The starting design was a 67-residue minibinder whose two helices lay across a largely acidic stretch of loops on a bacterial pentapeptide repeat-containing protein.

Target: MNILSRQGEALYSHNTENLRYALEQAIISGFDLSGASITQADLRNANLDGAILGNAFFSEVDFSGANMSECALDNAVFINCKFYDTCFAESSLRNAEFNNCNYGDTDFAYTCLDGIKVKTDRLSYFNFNSAESLSKASFVWRGKNIPMSTSPAIYQNAQDSMMVFDSHILCNGKIFKCKKVFS

Starting design: LLEELLRAYAEYEAEFEKLREFKHEYRRRGGPPEDLPEYLEEMQRYFDRYARAHRRYRRAEEAFLAQ

Computed backbone of the complex, before any changes:
Amino acid sequence: MNILSRQGEALYSHNTENLRYALEQAIISGFDLSGASITQADLRNANLDGAILGNAFFSEVDFSGANMSECALDNAVFINCKFYDTCFAESSLRNAEFNNCNYGDTDFAYTCLDGIKVKTDRLSYFNFNSAESLSKASFVWRGKNIPMSTSPAIYQNAQDSMMVFDSHILCNGKIFKCKKVFS
Amino acid sequence: LLEELLRAYAEYEAEFEKLREFKHEYRRRGGPPEDLPEYLEEMQRYFDRYARAHRRYRRAEEAFLAQ
């Protein structure tokens, strides 16, 4: 099993067919996995804490129940990933991108989320209230940027959806700019 | 509800610190690759305790905020 960069370079090699095991071995051995490209993978309940994964690319990866605490994930890209019960506590995700990801009881305690982009074309139930910082972050709805300096309030019923940001409201797919009130 | 929330948070914080310390001790020791299966099994026990505490904390937080 090779853990490859996006350019196809082997960042780590292990004699196993189990990607989770190879990845866990690389991390505990202290390998620099910056730029790793991992696609269509089952990493449920993986122990990935302390990983060096700057600029990593993840597509269609299930991280549900994974320990990703104290990771270096600056500039990482997550596309169609799952984060149910995933622990990111004390990780750095500066300028990371989350594109059409799923969340549930995801622990962001003490994470750096500065400059993140959360892109989606559907309602997403993220909660960043426990993060260490969320400066200069944005929510991107179908190519349109909404500044996100605090975690938005999210409301949904059978017919309607609404996300309330600091200066914008996204309601049923339409963006409304509102007067910003600081208190 | 506040007493339960504070207790649940304290338990979550304690279990998270135990998990973190366990991992740091192993790396400080320079654990060899042959120890990996045993390390991962014990790490999973620490993570399971943390995860239960985190879920209890989140449920208590939801209950407190809903009142």

All structures and binding outcomes here came from computation, not experiment.

On binder helix 1, Y12 hydrogen-bonded to target D107, F16 rested on A89 and E90, R20 paired with E70 and E90, and K23 paired with D49. On helix 2, L36, Y39 and L40 covered the target's helical patch around I28, M43 met N47, F47 and Y50 lay over C87, and H54 and R59 reached D105.

The first design was L19A/R55A, and its affinity probably sank below that of the start. Binder L19 had only grazed target N67, as R55 had D85, yet the variant could not be placed reliably. Such light contacts hardly explained the loss, and neither swap could be blamed alone.

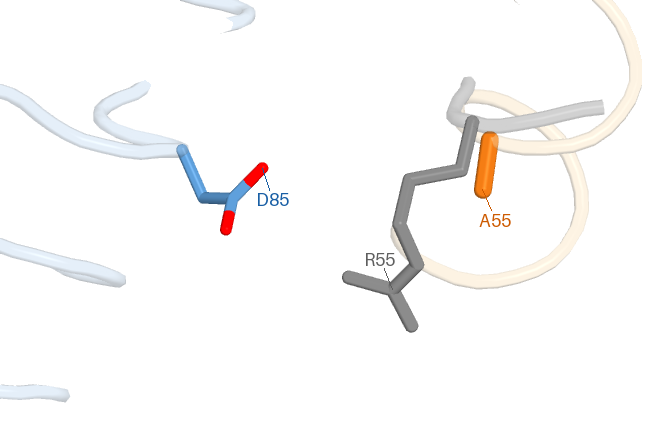
R55A near target D85, overlaid on the earlier pose, with the old side chain gray, the new one orange and target residues blue. Throughout, dashed lines are the polar contacts of just the one model drawn; the discussion ignores those that don't recur across predictions.

For binding the target, R27A presumably made the binder inferior to the starting design. R27, on helix 1, had held no lasting contact with the target, and the alanine variant had no dependable pose, so the contacts left this result unexplained.

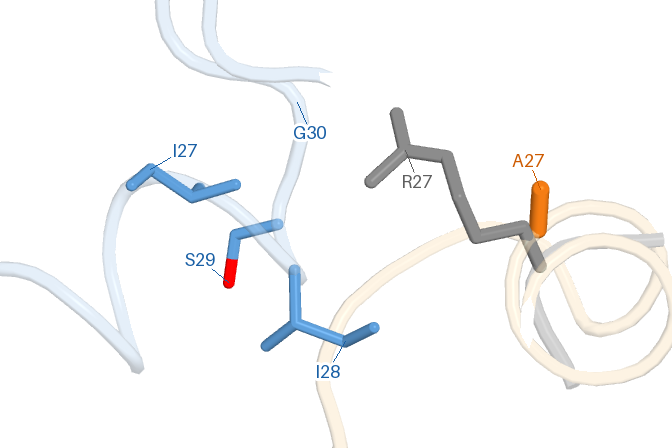
R27A overlaid on the earlier pose, with target I27, I28, S29 and G30.

Following F16H/M43Q, modelled affinity decreased relative to the start. Binder F16 had covered target A89 and E90, and M43 had leaned on N47. Making both more polar may have weakened that packing, though the variant's placement was too uncertain to tell.

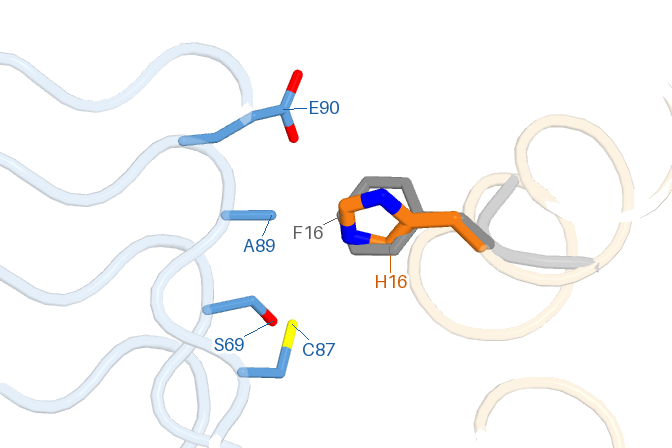
F16H overlaid on the earlier pose, with target S69, C87, A89 and E90.

Predicted affinity for the K23E variant went down. Binder K23 had lain against target D49 and formed a salt bridge with it. No trustworthy pose emerged, but a glutamate would forfeit that bridge and probably repel the aspartate.

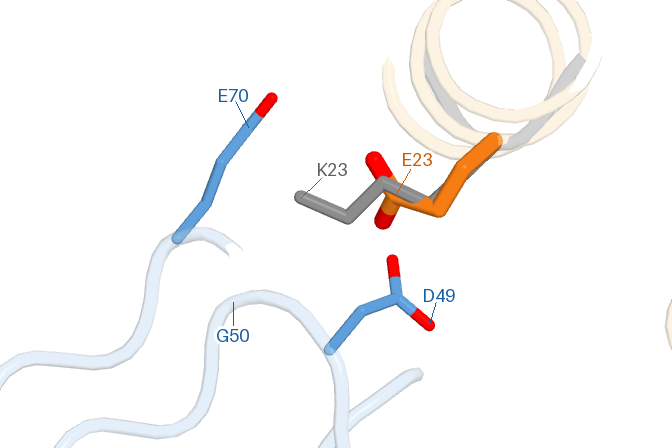
K23E overlaid on the earlier pose, with target D49, G50 and E70.

The L19F variant's affinity probably rose above that of the start. Where leucine on helix 1 had brushed target N67, the larger ring settled against S69, perhaps filling the space better. Binder L40 and M43 picked up packing with target I28 and D49, respectively, while Y26 left I28 and F47 left A66. L19F was carried forward.

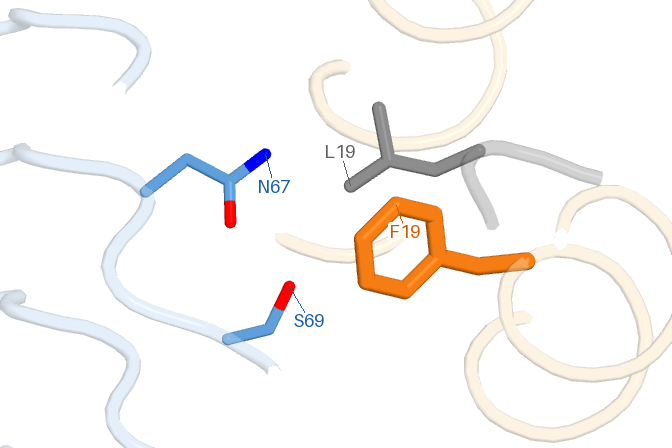
L19F with target N67 and S69.

Y12K presumably left the binder far inferior to the best design so far in binding the target. The tyrosine on helix 1 had hydrogen-bonded to target D107. A lysine could in principle pair with that aspartate, but this variant found no convincing position on the target.

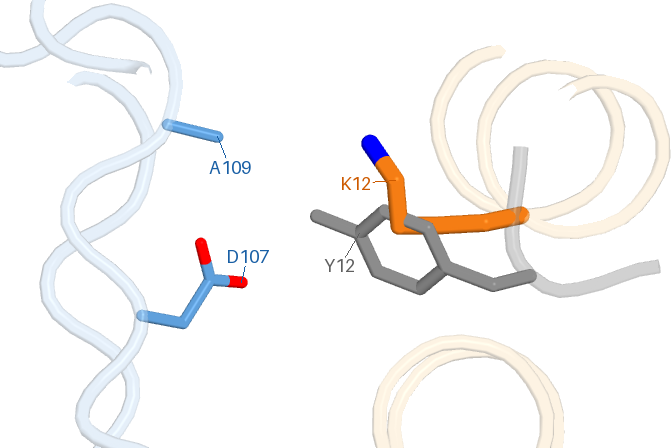
Y12K with target D107 and A109.

With M43K, computed affinity decreased sharply from the best design so far. On helix 2, packing against target D49 became a salt bridge to it. Binder D35 gained contact with target I28, but F16 lost its packing against A89, as did Y50 against D107. The new charge pair apparently did not repay those losses.

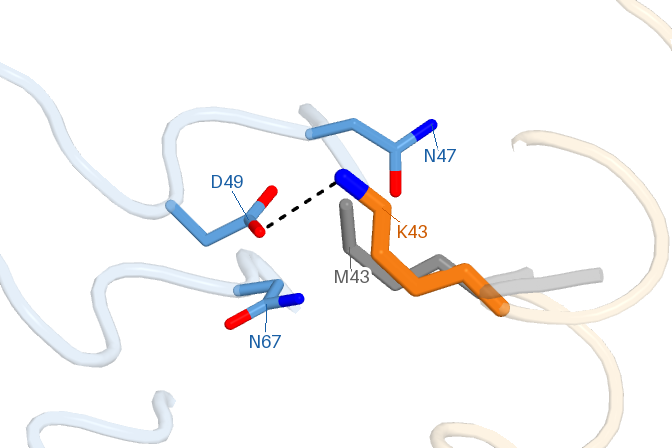
M43K with target N47, D49 and N67.

Predicted affinity for M43K/R59T went down against the L19F design. Binder K43 again bridged to target D49, but K23 lost its own bridge there, suggesting that the lysines competed. T59 gave up the arginine's pairing with target D105. New contacts from binder D35 to I28 and Q44 to N47 seemed insufficient compensation.

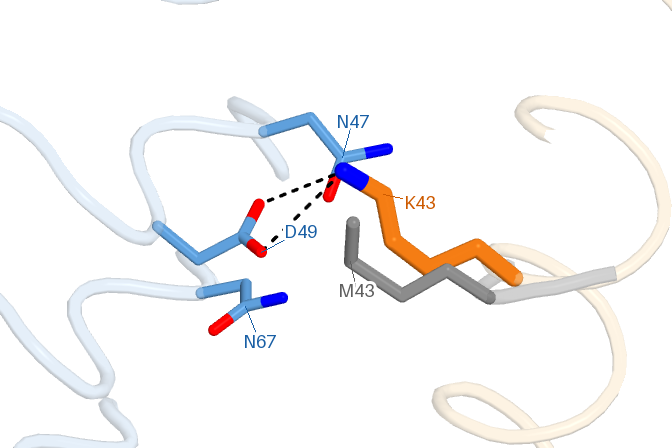
M43K, from M43K/R59T, with target N47, D49 and N67.

The L40V variant's affinity probably fell below that of the best design so far. Binder L40 had rested against target I28, whereas valine kept no stable contact. One carbon shorter, it likely could not reach this hydrophobic spot.

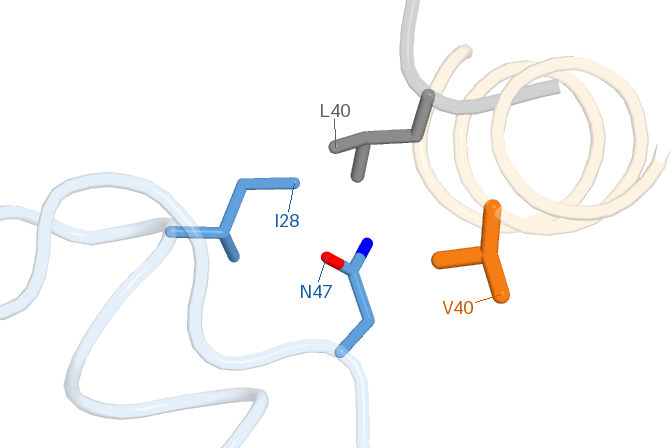
L40V with target I28 and N47.

M43R/E62R presumably made the binder far superior to the best design so far at binding the target. Binder R43 kept methionine's packing against target D49 and added a hydrogen bond to N47, which binder Q44 now also engaged. At position 62, a glutamate without a steady partner became an arginine bridging to target D105, while binder R59 lost that bridge.

Arginine's broad, hydrogen-bonding tip may suit N47 and D49 better than lysine's single amine, and a positive charge made sense near D105. Neither swap was tried alone, so the credit could not be divided. Both were carried forward with L19F.

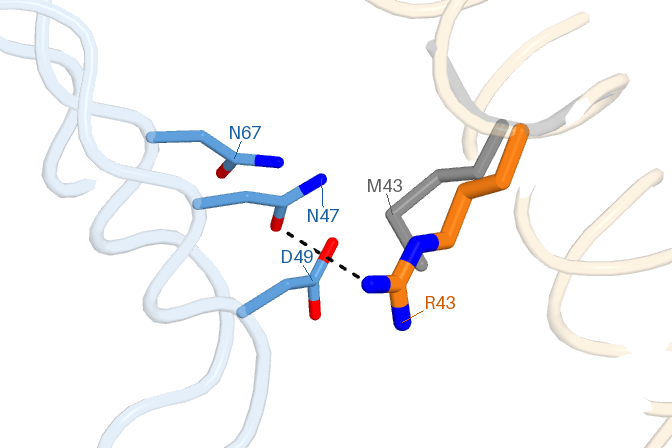
M43R with target N47, D49 and N67.

After F19L/R43Q, expected affinity decreased steeply from the new best design. Binder F19 had by then only skimmed target D49, N67 and S69, while R43 had held N47 and D49. The variant had no reliable pose. Losing the ring's bulk, the arginine's reach and charge, or both could have been responsible.

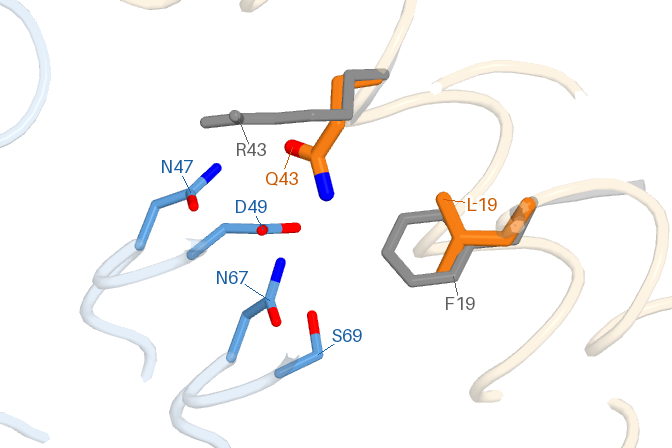
R43Q and F19L overlaid on the earlier pose, with target N47, D49, N67 and S69.

Predicted affinity for Y12K/Y26W stayed about the same as for the best design so far. Binder K12 lost the hydrogen bond to target D107, and neither aromatic residue at 26 held a steady contact. Binder E13 gained a hydrogen bond to target Y110, perhaps offsetting the contacts lost from Y50 to C87 and from H54 and R58 to D105. The swaps were not kept.

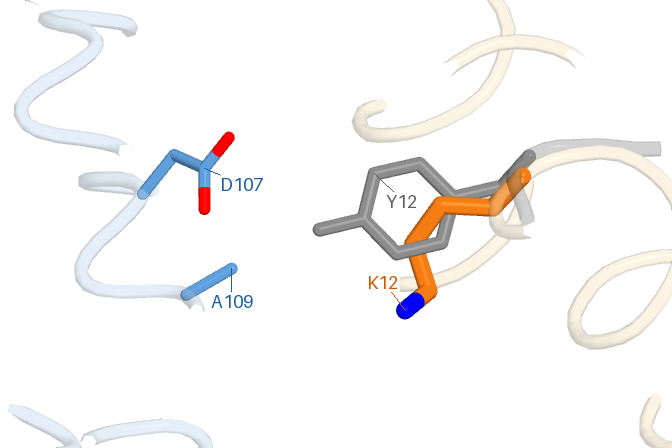
Y12K, from Y12K/Y26W, with target D107 and A109.

The Y12K/D35E variant's affinity probably sank far below that of the best design so far. Again the bond from position 12 to target D107 vanished and binder E13 found Y110, while Y50 left C87 and R58 lost its bridge to D105. Neither acid at binder position 35 engaged the target steadily, so the contacts did not explain the size of the drop.

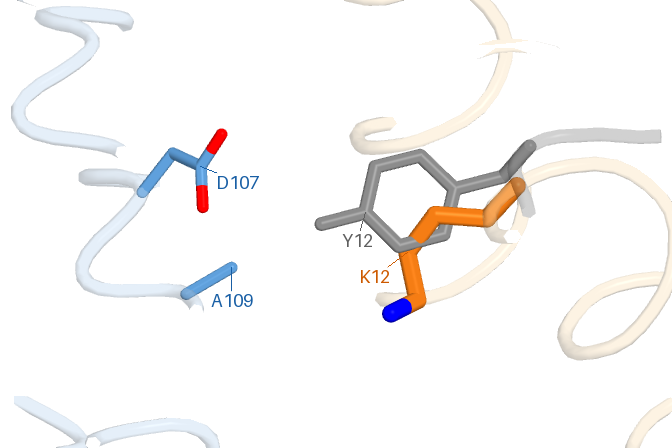
Y12K, from Y12K/D35E, with target D107 and A109.

As a binder, Y12K/E42R was presumably much inferior to the best design so far. Position 42, on helix 2, had no stable partner before or after. The same contacts from binder positions 12, 50 and 58 disappeared, while E13 gained target Y110, L36 gained I28 and R58 gained N127. Why this cost so much was unclear.

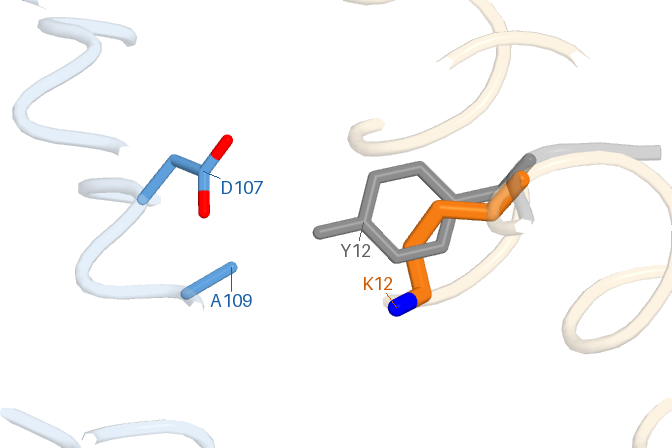
Y12K, from Y12K/E42R, with target D107 and A109.

With Y12K alone, modelled affinity was roughly maintained relative to the best design so far. The bond to target D107 went, along with packing from binder Y50 to C87 and H54 to D105, while E13 reached Y110 and R58 met N127. The same swap had been very costly before M43R/E62R, so those arginines may have made the tyrosine less essential. It was not kept.

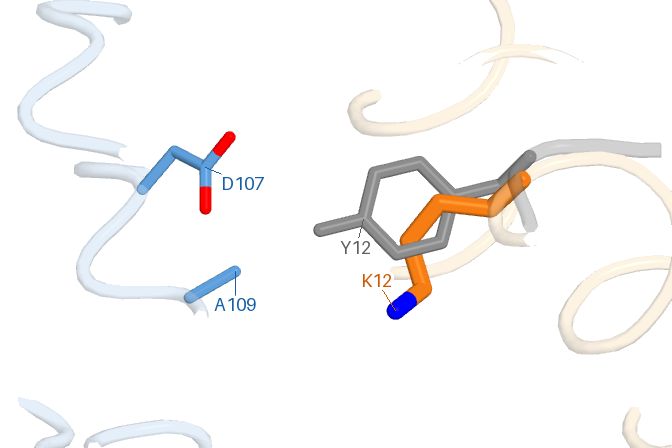
Y12K alone, with target D107 and A109.

The best design overall was L19F/M43R/E62R, with a confidently modelled interface and predicted binding far better than that of the start.

Final design: LLEELLRAYAEYEAEFEKFREFKHEYRRRGGPPEDLPEYLEERQRYFDRYARAHRRYRRAERAFLAQ

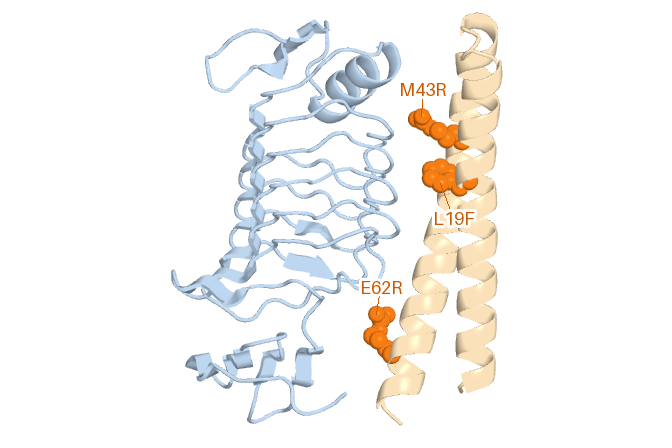
The final complex, with the target pale blue, the binder pale orange and the side chains changed by L19F/M43R/E62R as orange spheres.

The predictions favored a binder that met this target's acidic loops with long, basic side chains and covered the surface between them with aromatic rings. In the final model, binder K23 paired with target D49 and E70, R27 with E70, and R58 and R62 with D105, while R43 and Q44 hydrogen-bonded to N47. Binder F16 covered target A89 and Y110, F47 and Y50 covered C87, and H54 lay against D105 and D107. Phenylalanine was preferred at 19, leucine over valine at 40, and arginines at 43 and 62 as a pair.

The predictions disfavored an acid at binder position 23, alanine at 27 and lysine at 43, where a new salt bridge was not enough. Glutamine at 43 also fared poorly, though it was only tried alongside other swaps. Tyrosine remained the safer choice at 12, since lysine there was at best neutral and often very costly to predicted binding.